Q: The target is the allophycocyanin beta chain from Arthrospira platensis: MQDAITSVINSSDVQGKYLDRSAIQKLKAYFATGELRVRAATTISANAANIVKEAVAKSLLYSDITRPGGNMYTTRRYAACIRDLDYYLRYATYAMLAGDPSILDERVLNGLKETYNSLGVPIGATVQAIQAMKEVTAGLVGADAGKEMGIYFDYICSGLS

The starting design is a 79-residue minibinder: NQRAVLNILFEVIGIDDLPYWFKFADFLEEHYDEVLEELGMTEEEFDALEEAAMDDPEYQKELKKVLKKMKKILEENYL

Folding the sequences together gives this model.
Amino acid sequence: MQDAITSVINSSDVQGKYLDRSAIQKLKAYFATGELRVRAATTISANAANIVKEAVAKSLLYSDITRPGGNMYTTRRYAACIRDLDYYLRYATYAMLAGDPSILDERVLNGLKETYNSLGVPIGATVQAIQAMKEVTAGLVGADAGKEMGIYFDYICSGLS
Amino acid sequence: NQRAVLNILFEVIGIDDLPYWFKFADFLEEHYDEVLEELGMTEEEFDALEEAAMDDPEYQKELKKVLKKMKKILEENYL
């Protein structure tokens, strides 16, 4: 697992170099967003239940739910959907704090697409639910933090596609 | 509709405690067959109840009762 700091350090370290001007500029850009990241994480933690609840509700307005798929009707399926969205929200927040998506590759996306396919989980519906969660989150944390969170929600969706 | 069933689930289980919800979902998935057997229901019967509850308040009332029993079984750490 990497973050924005270790990513910069590793690039220099494999060459046996001290940090150059380009590396320092990357670190400066990351640290300049530190307060934004912490405030967003605080807001998300305080509102996580509401974010997940509203994301599920918004996803029910999309057209792919109107047909019986078998899996969208059951308590087990609804419970798993909420569990999964909570998991994605938490790890997207961690990736946003870290400024690096590698935690998503390691803890979220590793084997996820294969697992969903074997279980018959509809990938398209999952992507729509995560996009709904992106909208709800942006409405709570503001435009700048919403864009930052959106990078990581989009990263999860891309990894599922 | 599916929203009615979802609202019943939120009411009975309580979405405000996500750590609890996470455990509920994991244990339900792991012990689904055992929980249904304890309820005296097949998977097909429970699915039919959920489908009926989408459009019928009487079945919504029955679904709520069944979900409360399910919650109690899981909370007692049925193994």

How does it sit on the target?

A: Its first helix lays Leu6, Leu9 and Phe10 against a patch that includes target Val56, Tyr78 and Ile82. On its second helix, Leu18, Trp21 and Phe22 extend that surface, while Asp26 and Glu29 form salt bridges with target Arg83 and Arg76, respectively. From the third, Glu50 hydrogen-bonds to target Thr75. All structures here, and all verdicts on binding, are computed rather than measured.

Q: Taking the best design so far as the parent sequence each time, how does Q2E/W21F/M70I change binding?

A: It leaves predicted binding about as it is. Binder Glu2 gains hydrogen bonds to target Thr66 and Tyr78. Phe21 still meets target Ala79 and Ile82 but lacks tryptophan's bond to the Ala79 backbone, and Ile70 makes no lasting contact. Gains and losses may cancel, and the parent sequence stays.

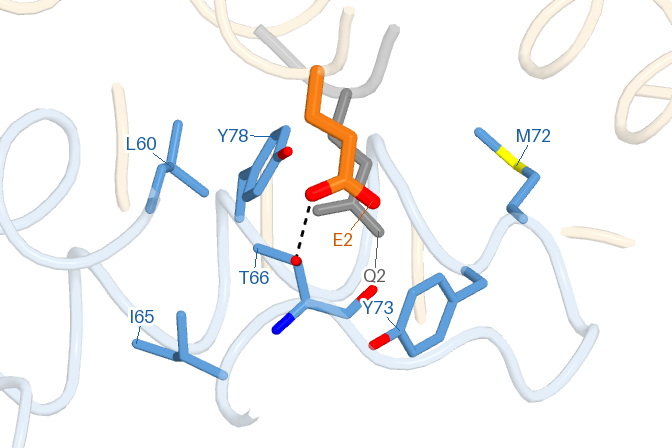
Q2E, with the old side chain gray, the new one orange, and target residues including Thr66 and Tyr78 blue. In every panel, a dashed line is a polar contact in that particular model; the text counts only contacts that most of the models share.

Q: Is binding preserved, improved or reduced following L67T?

A: Reduced, in the prediction. Binder Leu67 only grazes target Thr75, and the candidate cannot be placed reliably on the target. A small polar residue might unsettle the fourth helix, but that is inference.

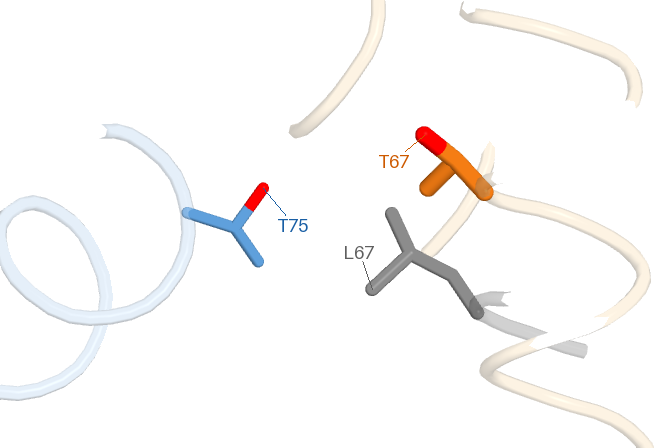
L67T, shown with target Thr75.

Q: Good or bad for binding: Q2E/W21F/F22V?

A: Good, by a large predicted margin, and this becomes the parent sequence. Binder Phe22 rests on target Arg83, whereas the smaller Val22 meets Asp86 too. Phe21 stays against target Ala79 and Ile82, and Glu2 touches target Tyr73 near the like-charged Asp64. The earlier Q2E/W21F/M70I result hints that valine helps seat the helix, though M70I clouds that comparison.

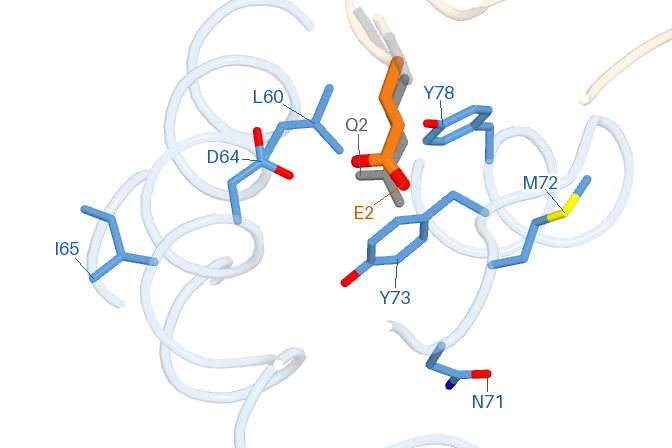
Q2E among target residues including Asp64, Tyr73 and Tyr78.

Q: What does Y32D/E50Q do to binding?

A: Decline, as predicted. Binder Asp32 adds a salt bridge to target Arg76, and Gln50 retains the hydrogen bonds to target Thr75. However, binder Glu43 loses its own bridge to Arg76. Losing the ring at 32 or the charge at 50 could each matter.

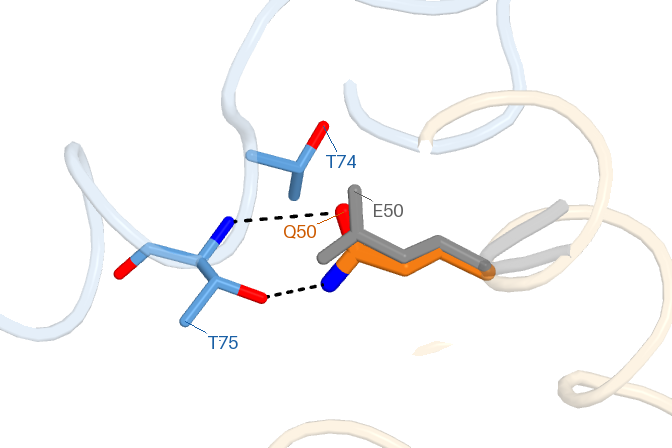
E50Q beside target Thr74 and Thr75, with the old binder laid onto the new pose.

Q: Would one anticipate E2Q/H31N to bind less well than the parent sequence?

A: No, comparable binding is expected, and neither replacement is kept. Binder Gln2 still touches target Tyr73, adds Leu60 and removes the like charge near Asp64. Binder position 31 has no stable contact either way. A charge at position 2 seems dispensable.

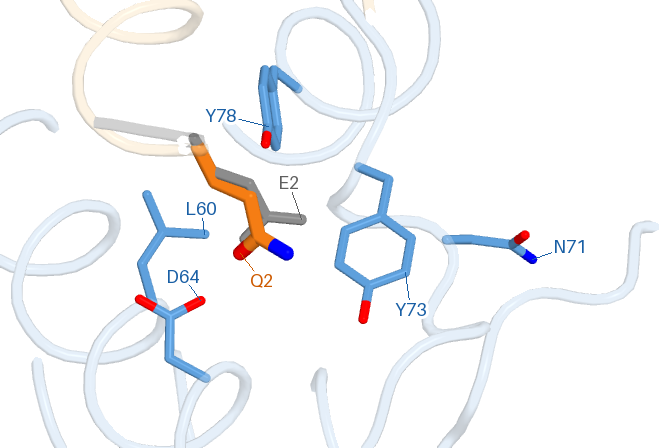
E2Q with target Leu60, Asp64 and Tyr73.

Q: Briefly, how does D47E/M54L change binding?

A: It boosts predicted binding, and both replacements carry forward. Binder Asp47 only brushes target Thr74, while the longer Glu47 lies against Tyr73. Leu54 gives up methionine's faint contact with that tyrosine. The added reach may help, but the two effects are not separated.

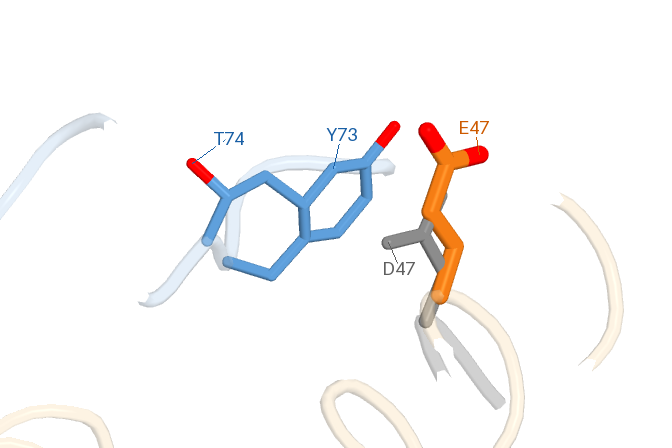
D47E near target Tyr73 and Thr74.

Q: Does E29Y preserve, improve or reduce binding?

A: Predicted binding is preserved, so the parent sequence stands. Binder Glu29 now only skims target Arg76 and Arg83, whereas Tyr29 rests on Arg76 and Ala80 and bonds to the Arg76 backbone. Binder Leu28 loses that arginine, however, which may offset the gain.

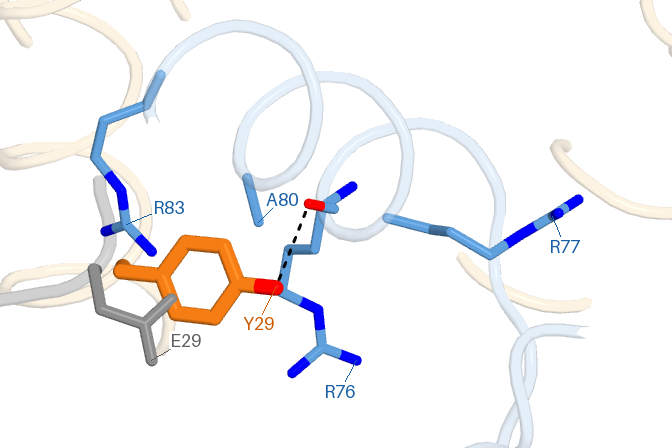
E29Y with target Arg76, Arg77, Ala80 and Arg83.

Q: Is E2A/L18M/E50M good or bad for binding?

A: Bad, with a large predicted loss. Binder Met50 loses glutamate's hydrogen bonds to the side chain and backbone of target Thr75, and Ala2 loses the bond to target Tyr78. Met18 trades target Ala48 for Val52 and Ile82. The missing polar bonds are a plausible cause, though no replacement is tested alone.

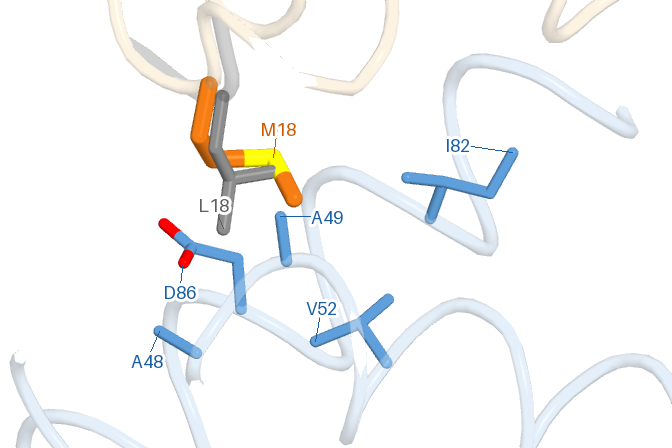
L18M among target Ala48, Ala49, Val52, Ile82 and Asp86.

Q: What verdict describes the effect of L74F?

A: Improvement, by prediction, and it joins the parent sequence. Neither leucine nor phenylalanine at binder position 74 holds a contact with the target, although binder Glu47 gains a salt bridge to target Arg76. The larger ring may adjust the binder's internal packing, but direct contacts do not explain the result.

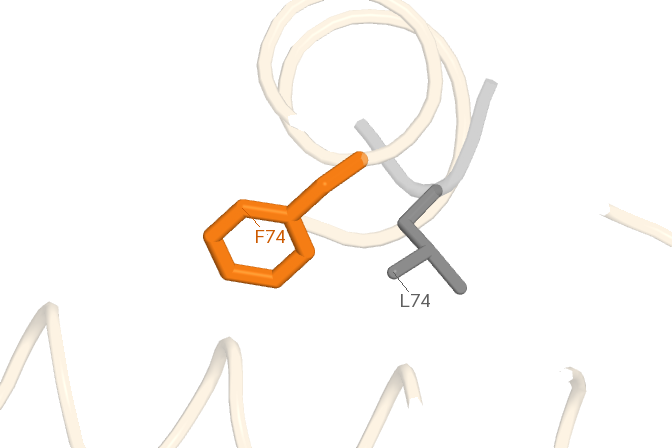
L74F, with no target residue close enough to draw.

Q: Would one expect weaker binding from F21W?

A: Yes, weaker binding is expected. Binder Trp21 regains its hydrogen bond to the backbone of target Ala79, yet binder Glu2 lets go of target Tyr78 and binder Arg3 leaves target Ala57. The bulkier ring may shift how the binder sits. This single replacement supports keeping phenylalanine.

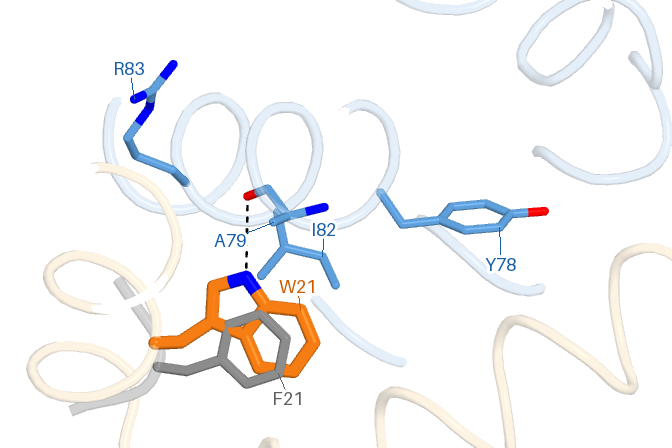
F21W with target Tyr78, Ala79, Ile82 and Arg83.

Q: What does Y32W do to binding?

A: It erodes predicted binding. Binder Trp32 keeps tyrosine's contact with target Arg76 and adds Tyr73, while binder Glu2 and Arg3 lose target Tyr78 and Ala57, respectively. A broader local contact apparently need not mean a better overall fit.

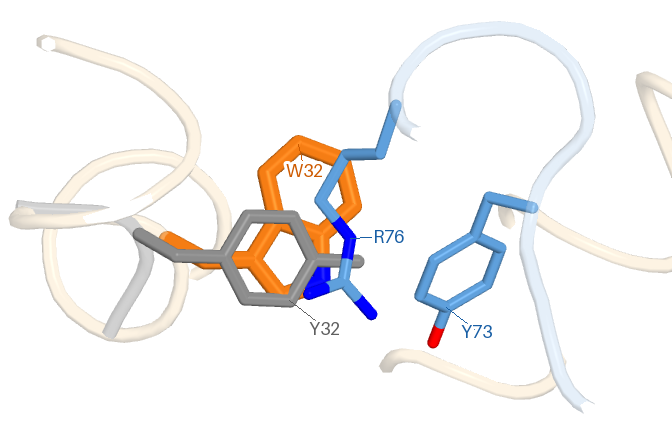
Y32W beside target Tyr73 and Arg76.

Q: Is binding preserved, improved or reduced with I15Y/D26E/E51L?

A: Preserved, as modelled, and the candidate is not adopted. Binder Tyr15 adds hydrogen bonds to the backbone of target Ala49 and Lys53, and Leu51 picks up target Tyr73. Glu26 touches target Arg83 but lacks aspartate's salt bridge, so the changes may balance.

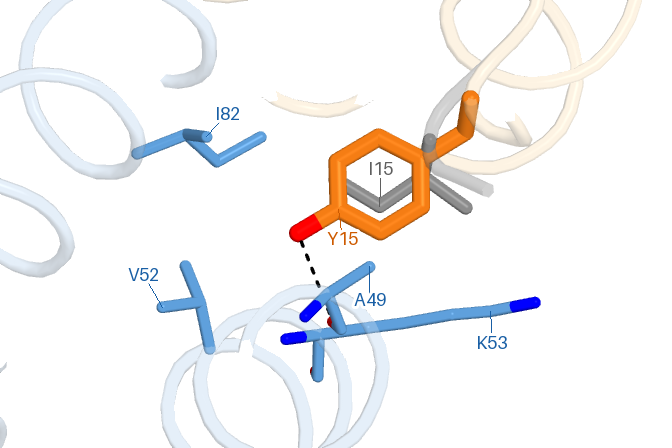
I15Y with target Ala49, Val52, Lys53 and Ile82.

Q: Good or bad: E43K?

A: Neither, in the prediction, so Glu43 stays. The binder swaps a salt bridge with target Arg76 for a positive charge close to it. That sounds costly, but exposed salt bridges often contribute little, which may be the case here.

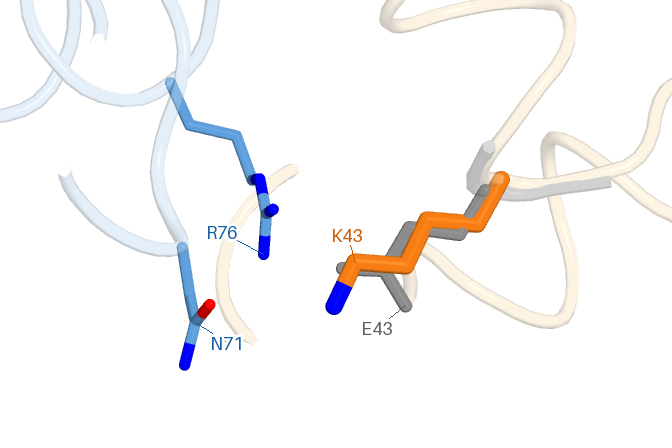
E43K near target Asn71 and Arg76.

Q: What is the consequence of E47D/E58D?

A: None is predicted, and the parent sequence is unchanged. Binder Asp47 still meets target Tyr73 but loses the bridge to Arg76, and binder position 58 has no persistent contact before or after. Glutamate's extra length at 47 therefore looks unnecessary in this setting.

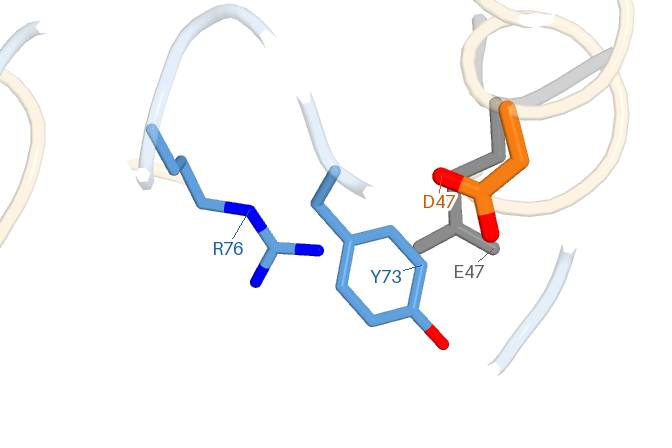
E47D with target Tyr73 and Arg76.

Q: Should E2N/E50L bind less well than the parent sequence?

A: Yes, far weaker binding is predicted. Binder Glu50 hydrogen-bonds to the side chains and backbone of target Thr74 and Thr75, while the nonpolar Leu50 hardly reaches them. Asn2 still bonds to target Tyr78, so position 50 is the likelier cause, though it is not isolated.

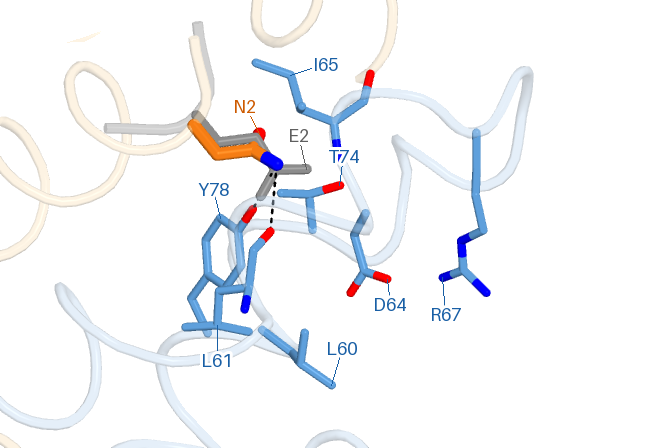
E2N among target residues including Leu61, Ile65 and Tyr78.

Q: How does Y32L alter binding?

A: It erodes computed binding. Binder Leu32 keeps contact with target Arg76 and adds Tyr73, while binder Leu18 loses target Asp86 and binder Glu43 loses its bridge to Arg76. Since both leucine and tryptophan fall short, tyrosine's particular shape and polarity may suit this spot.

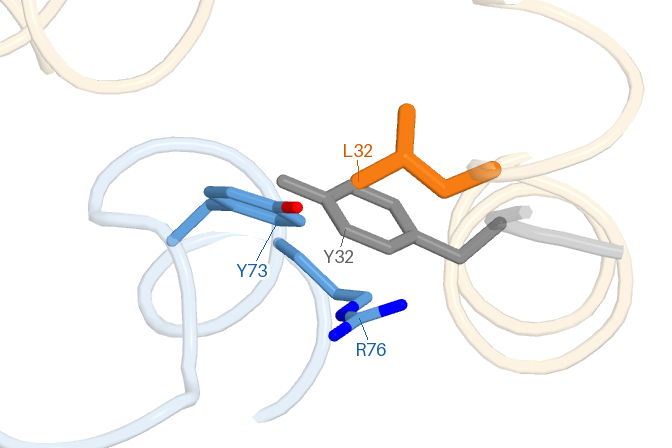
Y32L beside target Tyr73 and Arg76.

Q: Is binding preserved, improved or reduced after A25R/E47R/E50T?

A: Greatly reduced, by prediction, and no dependable pose emerges to explain it. In the parent sequence, binder Ala25 sits against target Ala79 and Arg83, and Glu47 pairs with target Arg76. Arginines there could bring crowding and repulsion, while Thr50 may be too short to maintain glutamate's bonds.

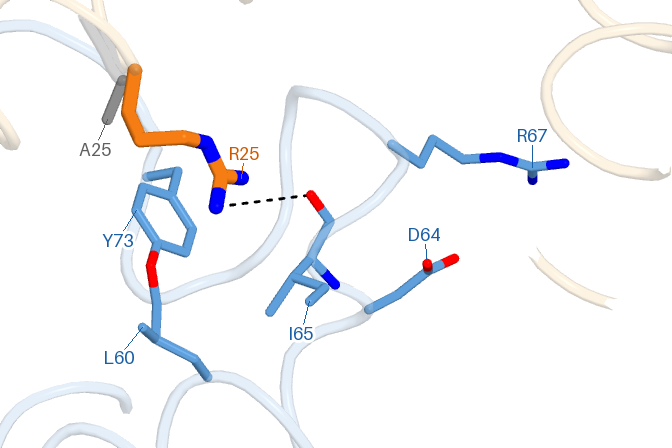
A25R with target Leu60, Asp64, Ile65, Arg67 and Tyr73, the old binder laid onto the new pose.

Q: Which design comes out best overall?

A: The one carrying Q2E/W21F/F22V/D47E/M54L/L74F. It is predicted to bind far better than the start, with a confidently modelled interface.

Its sequence is: NERAVLNILFEVIGIDDLPYFVKFADFLEEHYDEVLEELGMTEEEFEALEEAALDDPEYQKELKKVLKKMKKIFEENYL

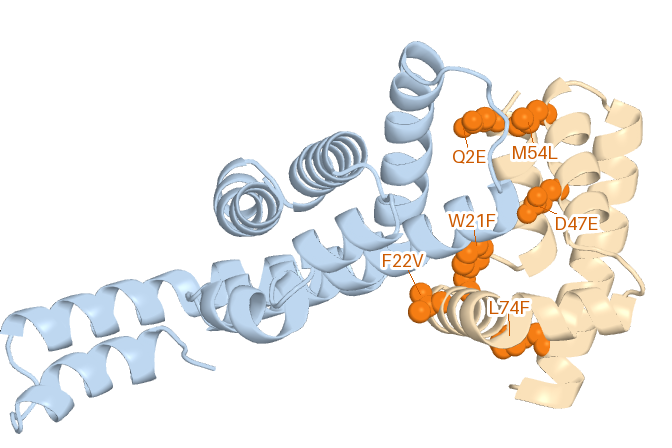
The whole final complex, with the target pale blue, the binder pale orange and side chains that differ from the start as orange spheres.

Q: What does this target want from a binder?

A: The predictions favor a hydrophobic face, with binder Val5, Leu6 and Leu9 around target Tyr78, Phe10 and Phe21 on target Ile82, and Leu18 by target Ala48 and Ala49. They prefer phenylalanine to tryptophan at binder position 21, in a design with compact Val22 and Ala25 beside target Arg83. They also prefer tyrosine at 32 against target Arg76, and phenylalanine at 74, away from the interface.

Among polar contacts, they favor binder Glu50 bonded to target Thr74 and Thr75. Every candidate replacing it fares worse, though always with other replacements alongside. Binder acids at 26, 29, 43 and 47 complement the target's arginines, but each appears individually replaceable, as does Glu2.

The predictions argue against a nonpolar or short residue at binder position 50, threonine at 67, and tryptophan or leucine at 32, and they suggest caution with arginines at 25 and 47. An added contact is not enough by itself, since several candidates gain one with no rise in predicted binding.